The surface this binder covers, on a bacterial protein named Pathogenicity locus, is made of helices and the loops beside them. It offers a pair of neighboring tryptophans, some smaller nonpolar side chains, a glycine-containing loop and a scattering of charges.

Target sequence: MVQSTTTFETIPGIGPNLAQDLQELGFTEASELRGQDPERMFEDLCQLRGQRVDRCVLYAFRCAVYFVSNESHEAELLRWWNWKDRAL

The starting design, a helical minibinder of 90 residues: MSKALKILKKTLDIVKKNGVKENRKYFISEGMTEKDLKFLSDKKLKQIEKRIKQRISLMEGNGMSEAELDQLAEEQPDLHLKVIRDVLNE

Co-folded model of the target and the binder:
Amino acid sequence: MVQSTTTFETIPGIGPNLAQDLQELGFTEASELRGQDPERMFEDLCQLRGQRVDRCVLYAFRCAVYFVSNESHEAELLRWWNWKDRAL
Amino acid sequence: MSKALKILKKTLDIVKKNGVKENRKYFISEGMTEKDLKFLSDKKLKQIEKRIKQRISLMEGNGMSEAELDQLAEEQPDLHLKVIRDVLNE
Repeated sequence: MVQSTTTFETIPGIGPNLAQDLQELGFTEASELRGQDPERMFEDLCQLRGQRVDRCVLYAFRCAVYFVSNESHEAELLRWWNWKDRAL
Repeated sequence: MSKALKILKKTLDIVKKNGVKENRKYFISEGMTEKDLKFLSDKKLKQIEKRIKQRISLMEGNGMSEAELDQLAEEQPDLHLKVIRDVLNE
């Protein structure tokens, strides 16, 4: 059994669709995103889908890894669209 | 419906209904340059259509609140053009 999609949905910018994507990438808990490379996650998702995925998913992955990896957060960096030109 | 979704759905409708010539005019009127549109083609239009559908599906299916969508539209009034540029630069 896995409740990972609900667990992931506590992360800013991660709702049902992206939580499913994370589960399909092999993640089961939000804590597992700590230290992950969002660019690699995005590349793996594109390979899994066999096509290009909207880059906003990459921005959301950047936001998610930032969120999980830090104890405190800047409010602007909890908005996934602010990660277009920022990397971790 | 939020402004962000309205912008994307309007853009999708225009992209679906028109060819390269008419879409080029529309994209320029929205703020893109001739340089931005150098590689616009029928193939790229189909890719743009697919990508806008993906963006709409993500925003609707990812449970973004109305407040989040309004903030996105306020901060990025050109969000539809960003999607188009991404495809044209691929």

All structures and binding outcomes here are computational estimates, and none has been measured. Each mutant carries one replacement in the binder and is compared with the template, meaning the best design so far.

What does G61A do by adding a methyl group to the loop after binder helix 3?

Result: The mutant ranks lower. Glycine only grazes target P16 and N17, whereas alanine rests against N17. Elsewhere, binder L72 loses target W80 and binder Q76 loses target W81, which may outweigh the new contacts.

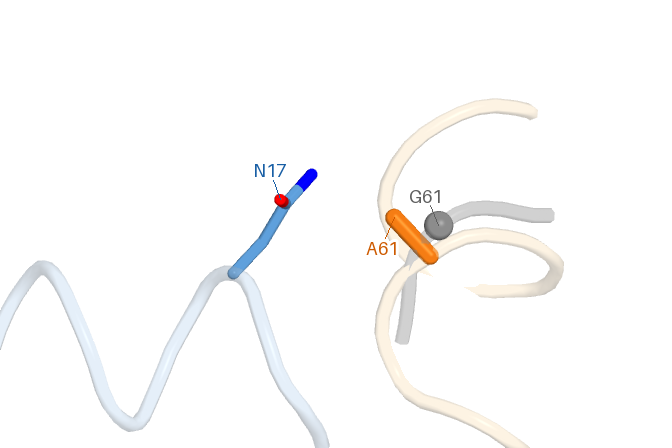
G61A beside target N17, with the old side chain in gray, the new one in orange and target residues in blue. The close-ups each come from a single predicted structure, whose polar contacts are dashed; a bond that most other predictions lack is treated as absent in the text.

How does N62Y fare, with an aromatic ring one step along that loop?

Result: Computed binding goes down. Asparagine hydrogen-bonds to the target backbone at G13, G15 and L18. Tyrosine lies against target G13, L18, A60 and W80 without those bonds, and the packing seems an inadequate substitute.

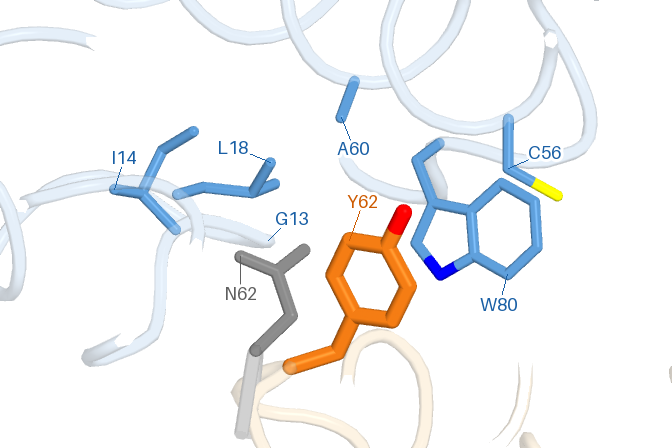
N62Y near target G13, L18, A60 and W80, with the old binder overlaid on the new pose.

What about N62L, which keeps roughly the size of asparagine but is nonpolar?

Result: It comes out far behind in the prediction. No reliable binding arrangement emerges, so the new contacts cannot be read. A likely cause is that a leucine side chain cannot hydrogen-bond to the target backbone.

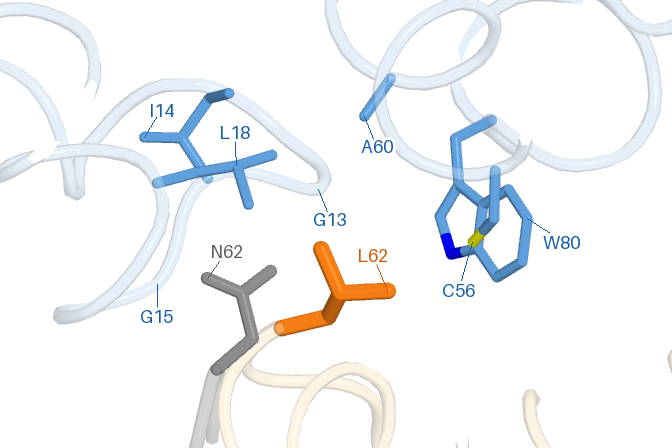
N62L with target G13, G15, L18 and W80.

Where does G61E rank, with an acidic side chain in the same loop?

Result: About level with the template, which stays. Glutamate touches target P16 and hydrogen-bonds to N17, while binder N62 loses its hold on target L18. Gain and loss may cancel, and position 61 evidently has room for a side chain.

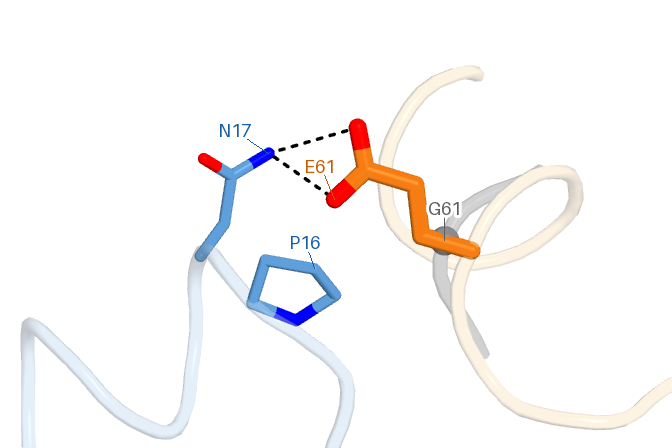
G61E beside target P16 and N17, with the old binder overlaid on the new pose.

What happens when M64Y exchanges a flexible loop side chain for a ring with a hydroxyl?

Result: Computed binding goes up sharply, and this mutant becomes the template. Methionine contacts only target W80 and W81. In a shifted pose, tyrosine keeps both, reaches target G13 and R79, and hydrogen-bonds to the backbone of G13, L78 and W80. A ring to meet the tryptophans and a polar tip to meet backbone plausibly explain the gain.

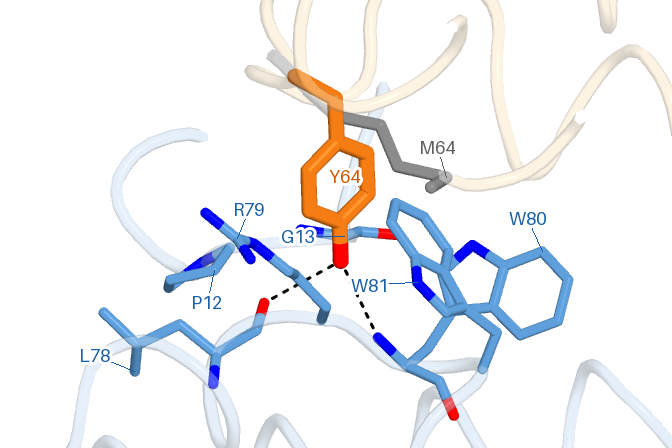
M64Y among target G13, L78, R79, W80 and W81, with the old binder overlaid on the new pose.

How does removing a hydroxyl from helix 3, as S57A does, affect the ranking?

Result: It stays about the same, and serine is kept. Either residue sits against target N17, so the hydroxyl appears to add little.

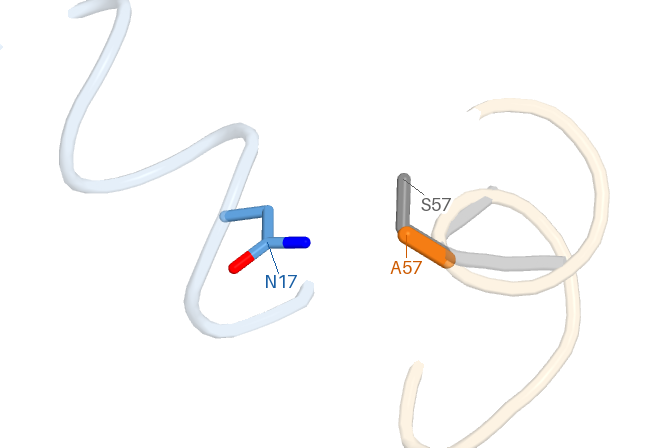
S57A next to target N17.

What does Y64R do by putting a long, positive side chain in the loop?

Result: It ranks far lower. Arginine merely brushes target P12 and L78, giving up tyrosine's backbone bonds and its packing against target W80 and W81. Repulsion from target R79 might contribute.

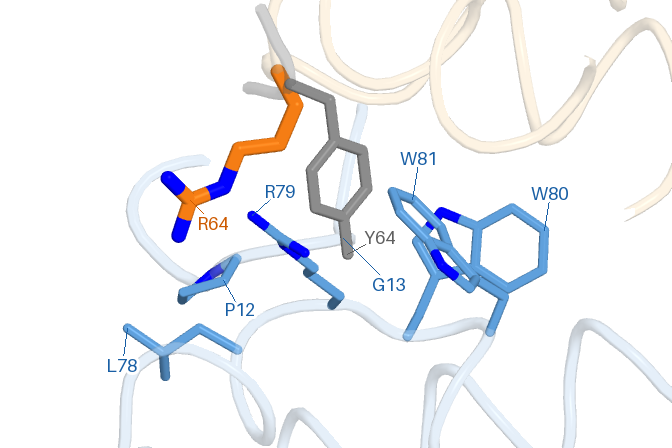
Y64R with target P12, L78, R79, W80 and W81.

And how does arginine fare in place of a helix 4 leucine, in L72R?

Result: Computed binding goes down steeply. Both side chains contact target W81, and binder N62 loses a hydrogen bond to target G13. The charge may suit this tryptophan surface poorly, but the contacts do not fully explain so large a drop.

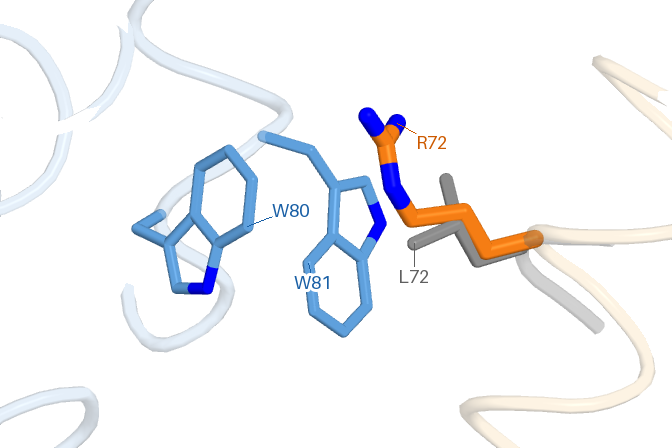
L72R beside target W80 and W81.

What follows from reversing a charge on helix 3 with R55D?

Result: The mutant falls far behind in the prediction. Arginine forms a salt bridge with target D54 and lies along C56 and W80. Aspartate loses all of this and sets a negative charge beside D54, probably turning attraction into repulsion.

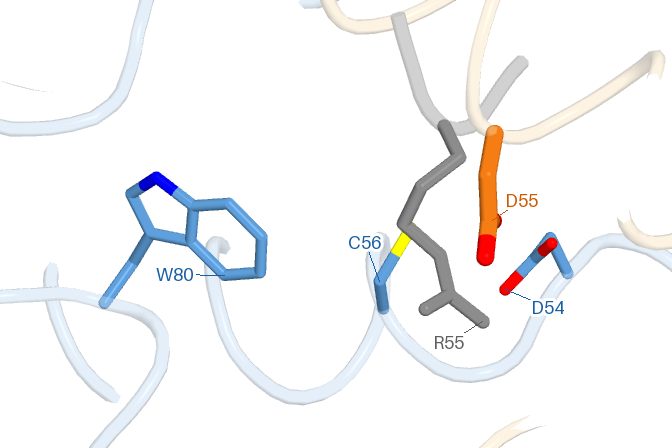
R55D with target D54, C56 and W80.

Where does G61S land, with a small polar side chain in the loop?

Result: Lower in the ranking. Like glycine, serine only skims the target around G15 and P16. Binder Q54 stops packing against target D54, and binder L58 against target V57, so the cost may lie in how helix 3 sits.

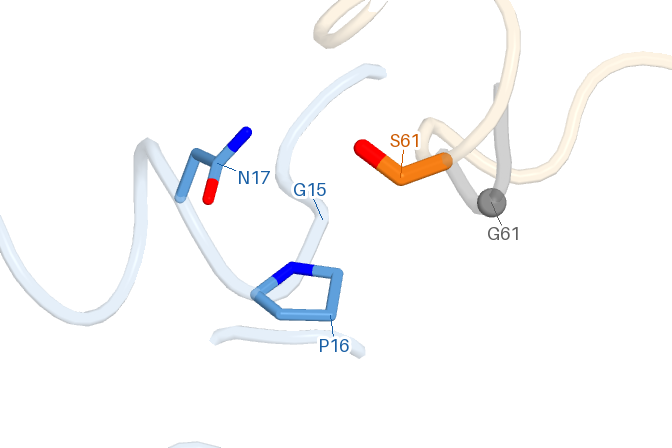
G61S near target G15, P16 and N17.

What is the effect of E90Y, at the binder's C-terminus?

Result: Computed binding goes down by a wide margin. Tyrosine still touches target R52 but cannot reproduce glutamate's salt bridge to it. The charge pair appears to matter even at the chain's end, although helix 3 also loses contacts.

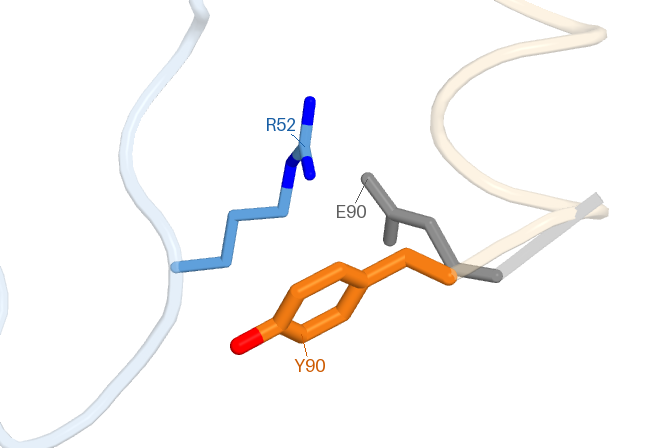
E90Y beside target R52.

How does N62H compare, exchanging the loop's amide for a polar ring?

Result: It ranks lower. Histidine keeps the backbone-to-backbone hydrogen bond with target G13 and touches target E9, but lacks asparagine's side-chain bond to G13. Polarity alone seems insufficient without a matching geometry.

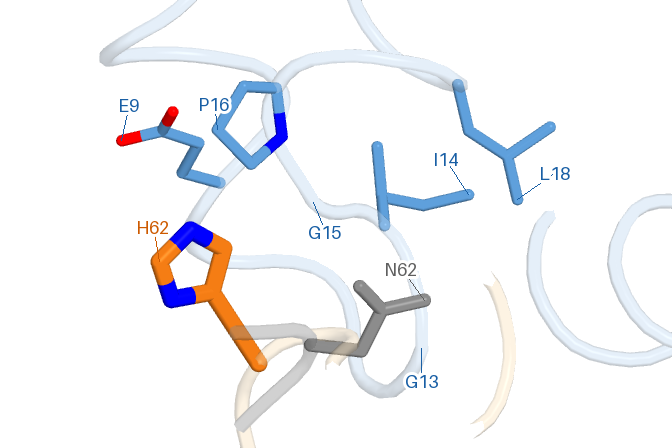
N62H with target E9, G13, G15 and L18.

And N62W, with the largest side chain at that loop position?

Result: This one comes out far behind in the prediction. Tryptophan leans on target W80 and makes no hydrogen bond to G13, while binder L58 loses target C56. Every alternative to N62 tried ranks lower, suggesting that its compact amide fits the target backbone particularly well.

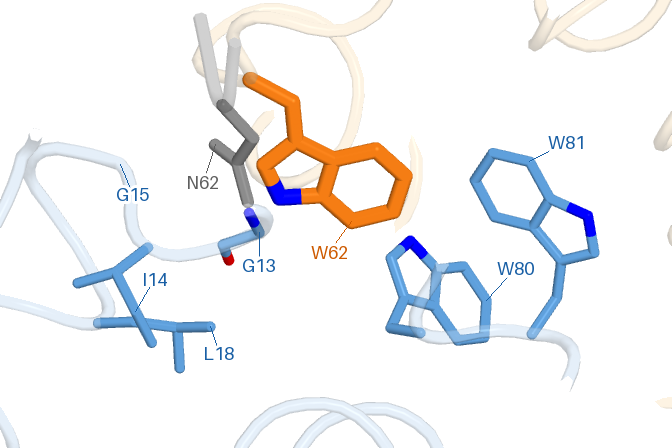
N62W near target G13, L18, W80 and W81.

What does a negative charge in the loop do, in Y64E?

Result: The mutant ranks much lower. Glutamate still touches target W80 and W81 and hydrogen-bonds to W80, but loses tyrosine's links to target G13, L78 and R79. Since either charge does poorly here, the neutral ring and its hydroxyl are probably what count.

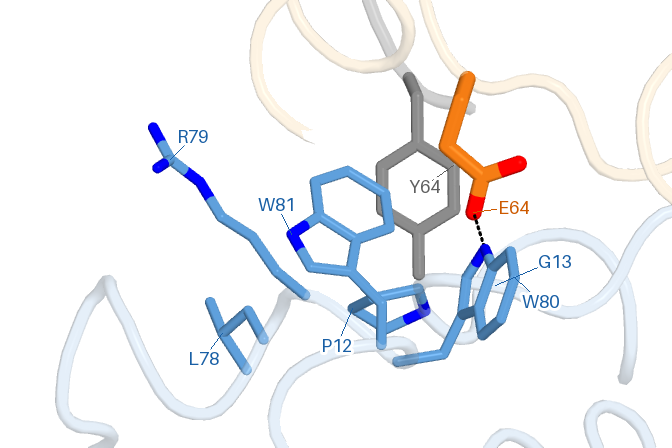
Y64E with target G13, L78, R79, W80 and W81.

How does R55Y fare, with an uncharged ring on helix 3?

Result: Computed binding goes down sharply. The complex is too uncertain to assign contacts to tyrosine. Like aspartate, it cannot form arginine's salt bridge with target D54, a plausible cause of both drops.

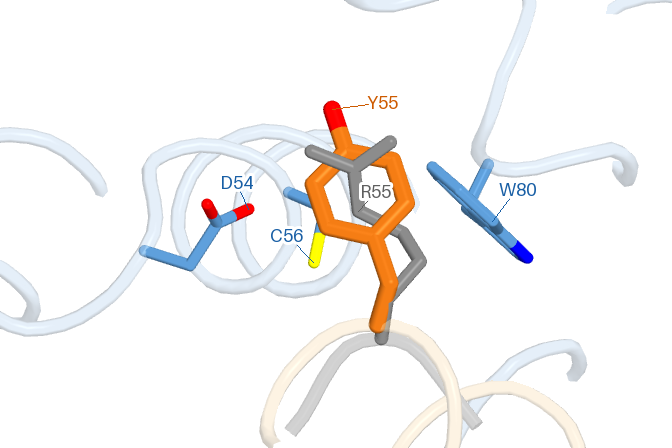
R55Y with target D54, C56 and W80.

What happens when L58F enlarges a nonpolar side chain on helix 3?

Result: It ranks higher and becomes the template, with Y64 retained. Phenylalanine keeps leucine's packing against target L18, C56, V57 and W80 and also reaches A60. Filling this nonpolar patch more completely seems to outweigh a lost hydrogen bond from the binder backbone to target W80.

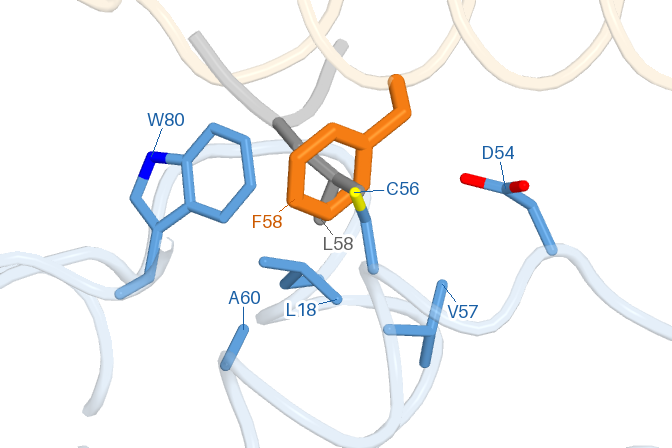
L58F among target L18, C56, V57, A60 and W80.

What about M59L, which puts a branched side chain next door on that helix?

Result: Computed binding is essentially unchanged, so methionine stays. Both residues rest on target W80, which apparently accepts either shape.

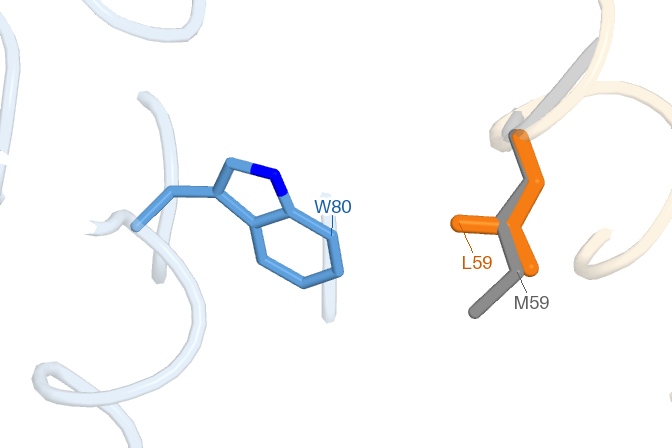
M59L beside target W80.

Where does K50N rank, with a shorter, neutral side chain earlier in helix 3?

Result: It comes out ahead in the prediction and is carried forward. Lysine hydrogen-bonds to target Q51, whereas asparagine makes no lasting contact with the target. Binder Q54 gains packing against target D54, and the backbone of binder S57 bonds to target N17. The benefit may be indirect, since the contacts at position 50 do not explain it.

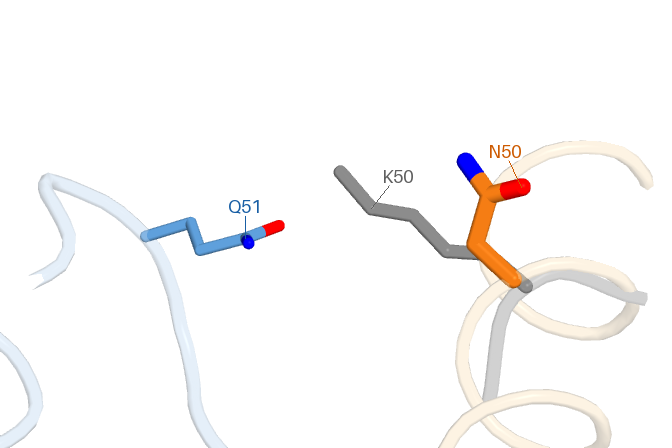
K50N near target Q51.

What does L79M do by exchanging one nonpolar side chain for another on helix 5?

Result: The ranking holds steady, and the template is kept. Neither side chain consistently reaches the target. Binder R51 and Q76 gain contacts while binder E90 loses its salt bridge to target R52, changes that may offset one another.

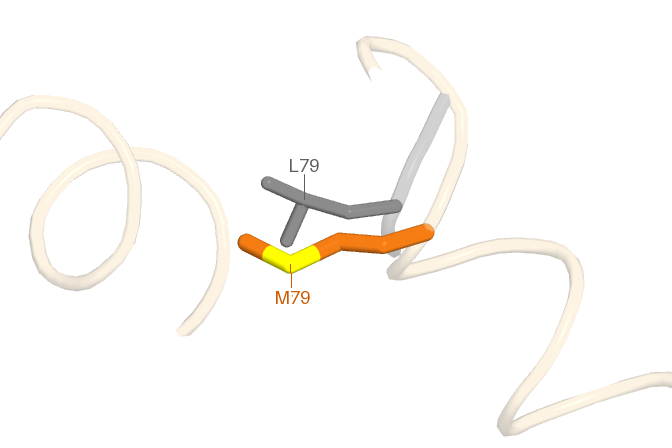
L79M, with no target residue near enough to be drawn.

The best design of the series combines K50N, L58F and M64Y. It ranks far higher than the start, and its interface is predicted with confidence.

Its sequence: MSKALKILKKTLDIVKKNGVKENRKYFISEGMTEKDLKFLSDKKLKQIENRIKQRISFMEGNGYSEAELDQLAEEQPDLHLKVIRDVLNE

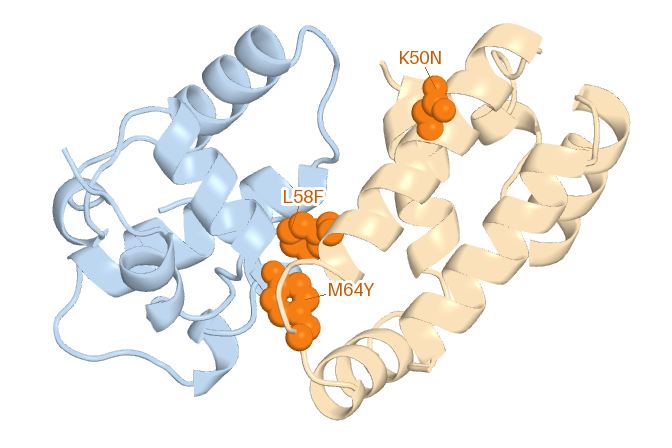
The whole final complex, with the target in pale blue, the binder in pale orange and side chains that differ from the start as orange spheres.

So what does this target want from a binder? The predictions favor aromatic side chains at binder positions 58 and 64: phenylalanine for the patch formed by target L18, C56, V57, A60 and W80, and tyrosine to span target W80 and the backbone of G13. They favor asparagine at 62 for hydrogen bonds to the target backbone, and leucine over arginine at 72, against the tryptophans. They also favor complementary charges, with binder R55 facing target D54 and binder E90 facing target R52.

Binder positions 57, 59 and 79 tolerate the conservative replacements tried, and asparagine ranks above lysine at 50. At 61, glycine and glutamate fare alike, while alanine and serine rank lower. Above all, the predictions argue against a charge at 64 or 72, a ring or a nonpolar side chain at 62, and replacing the charged partners at 55 and 90.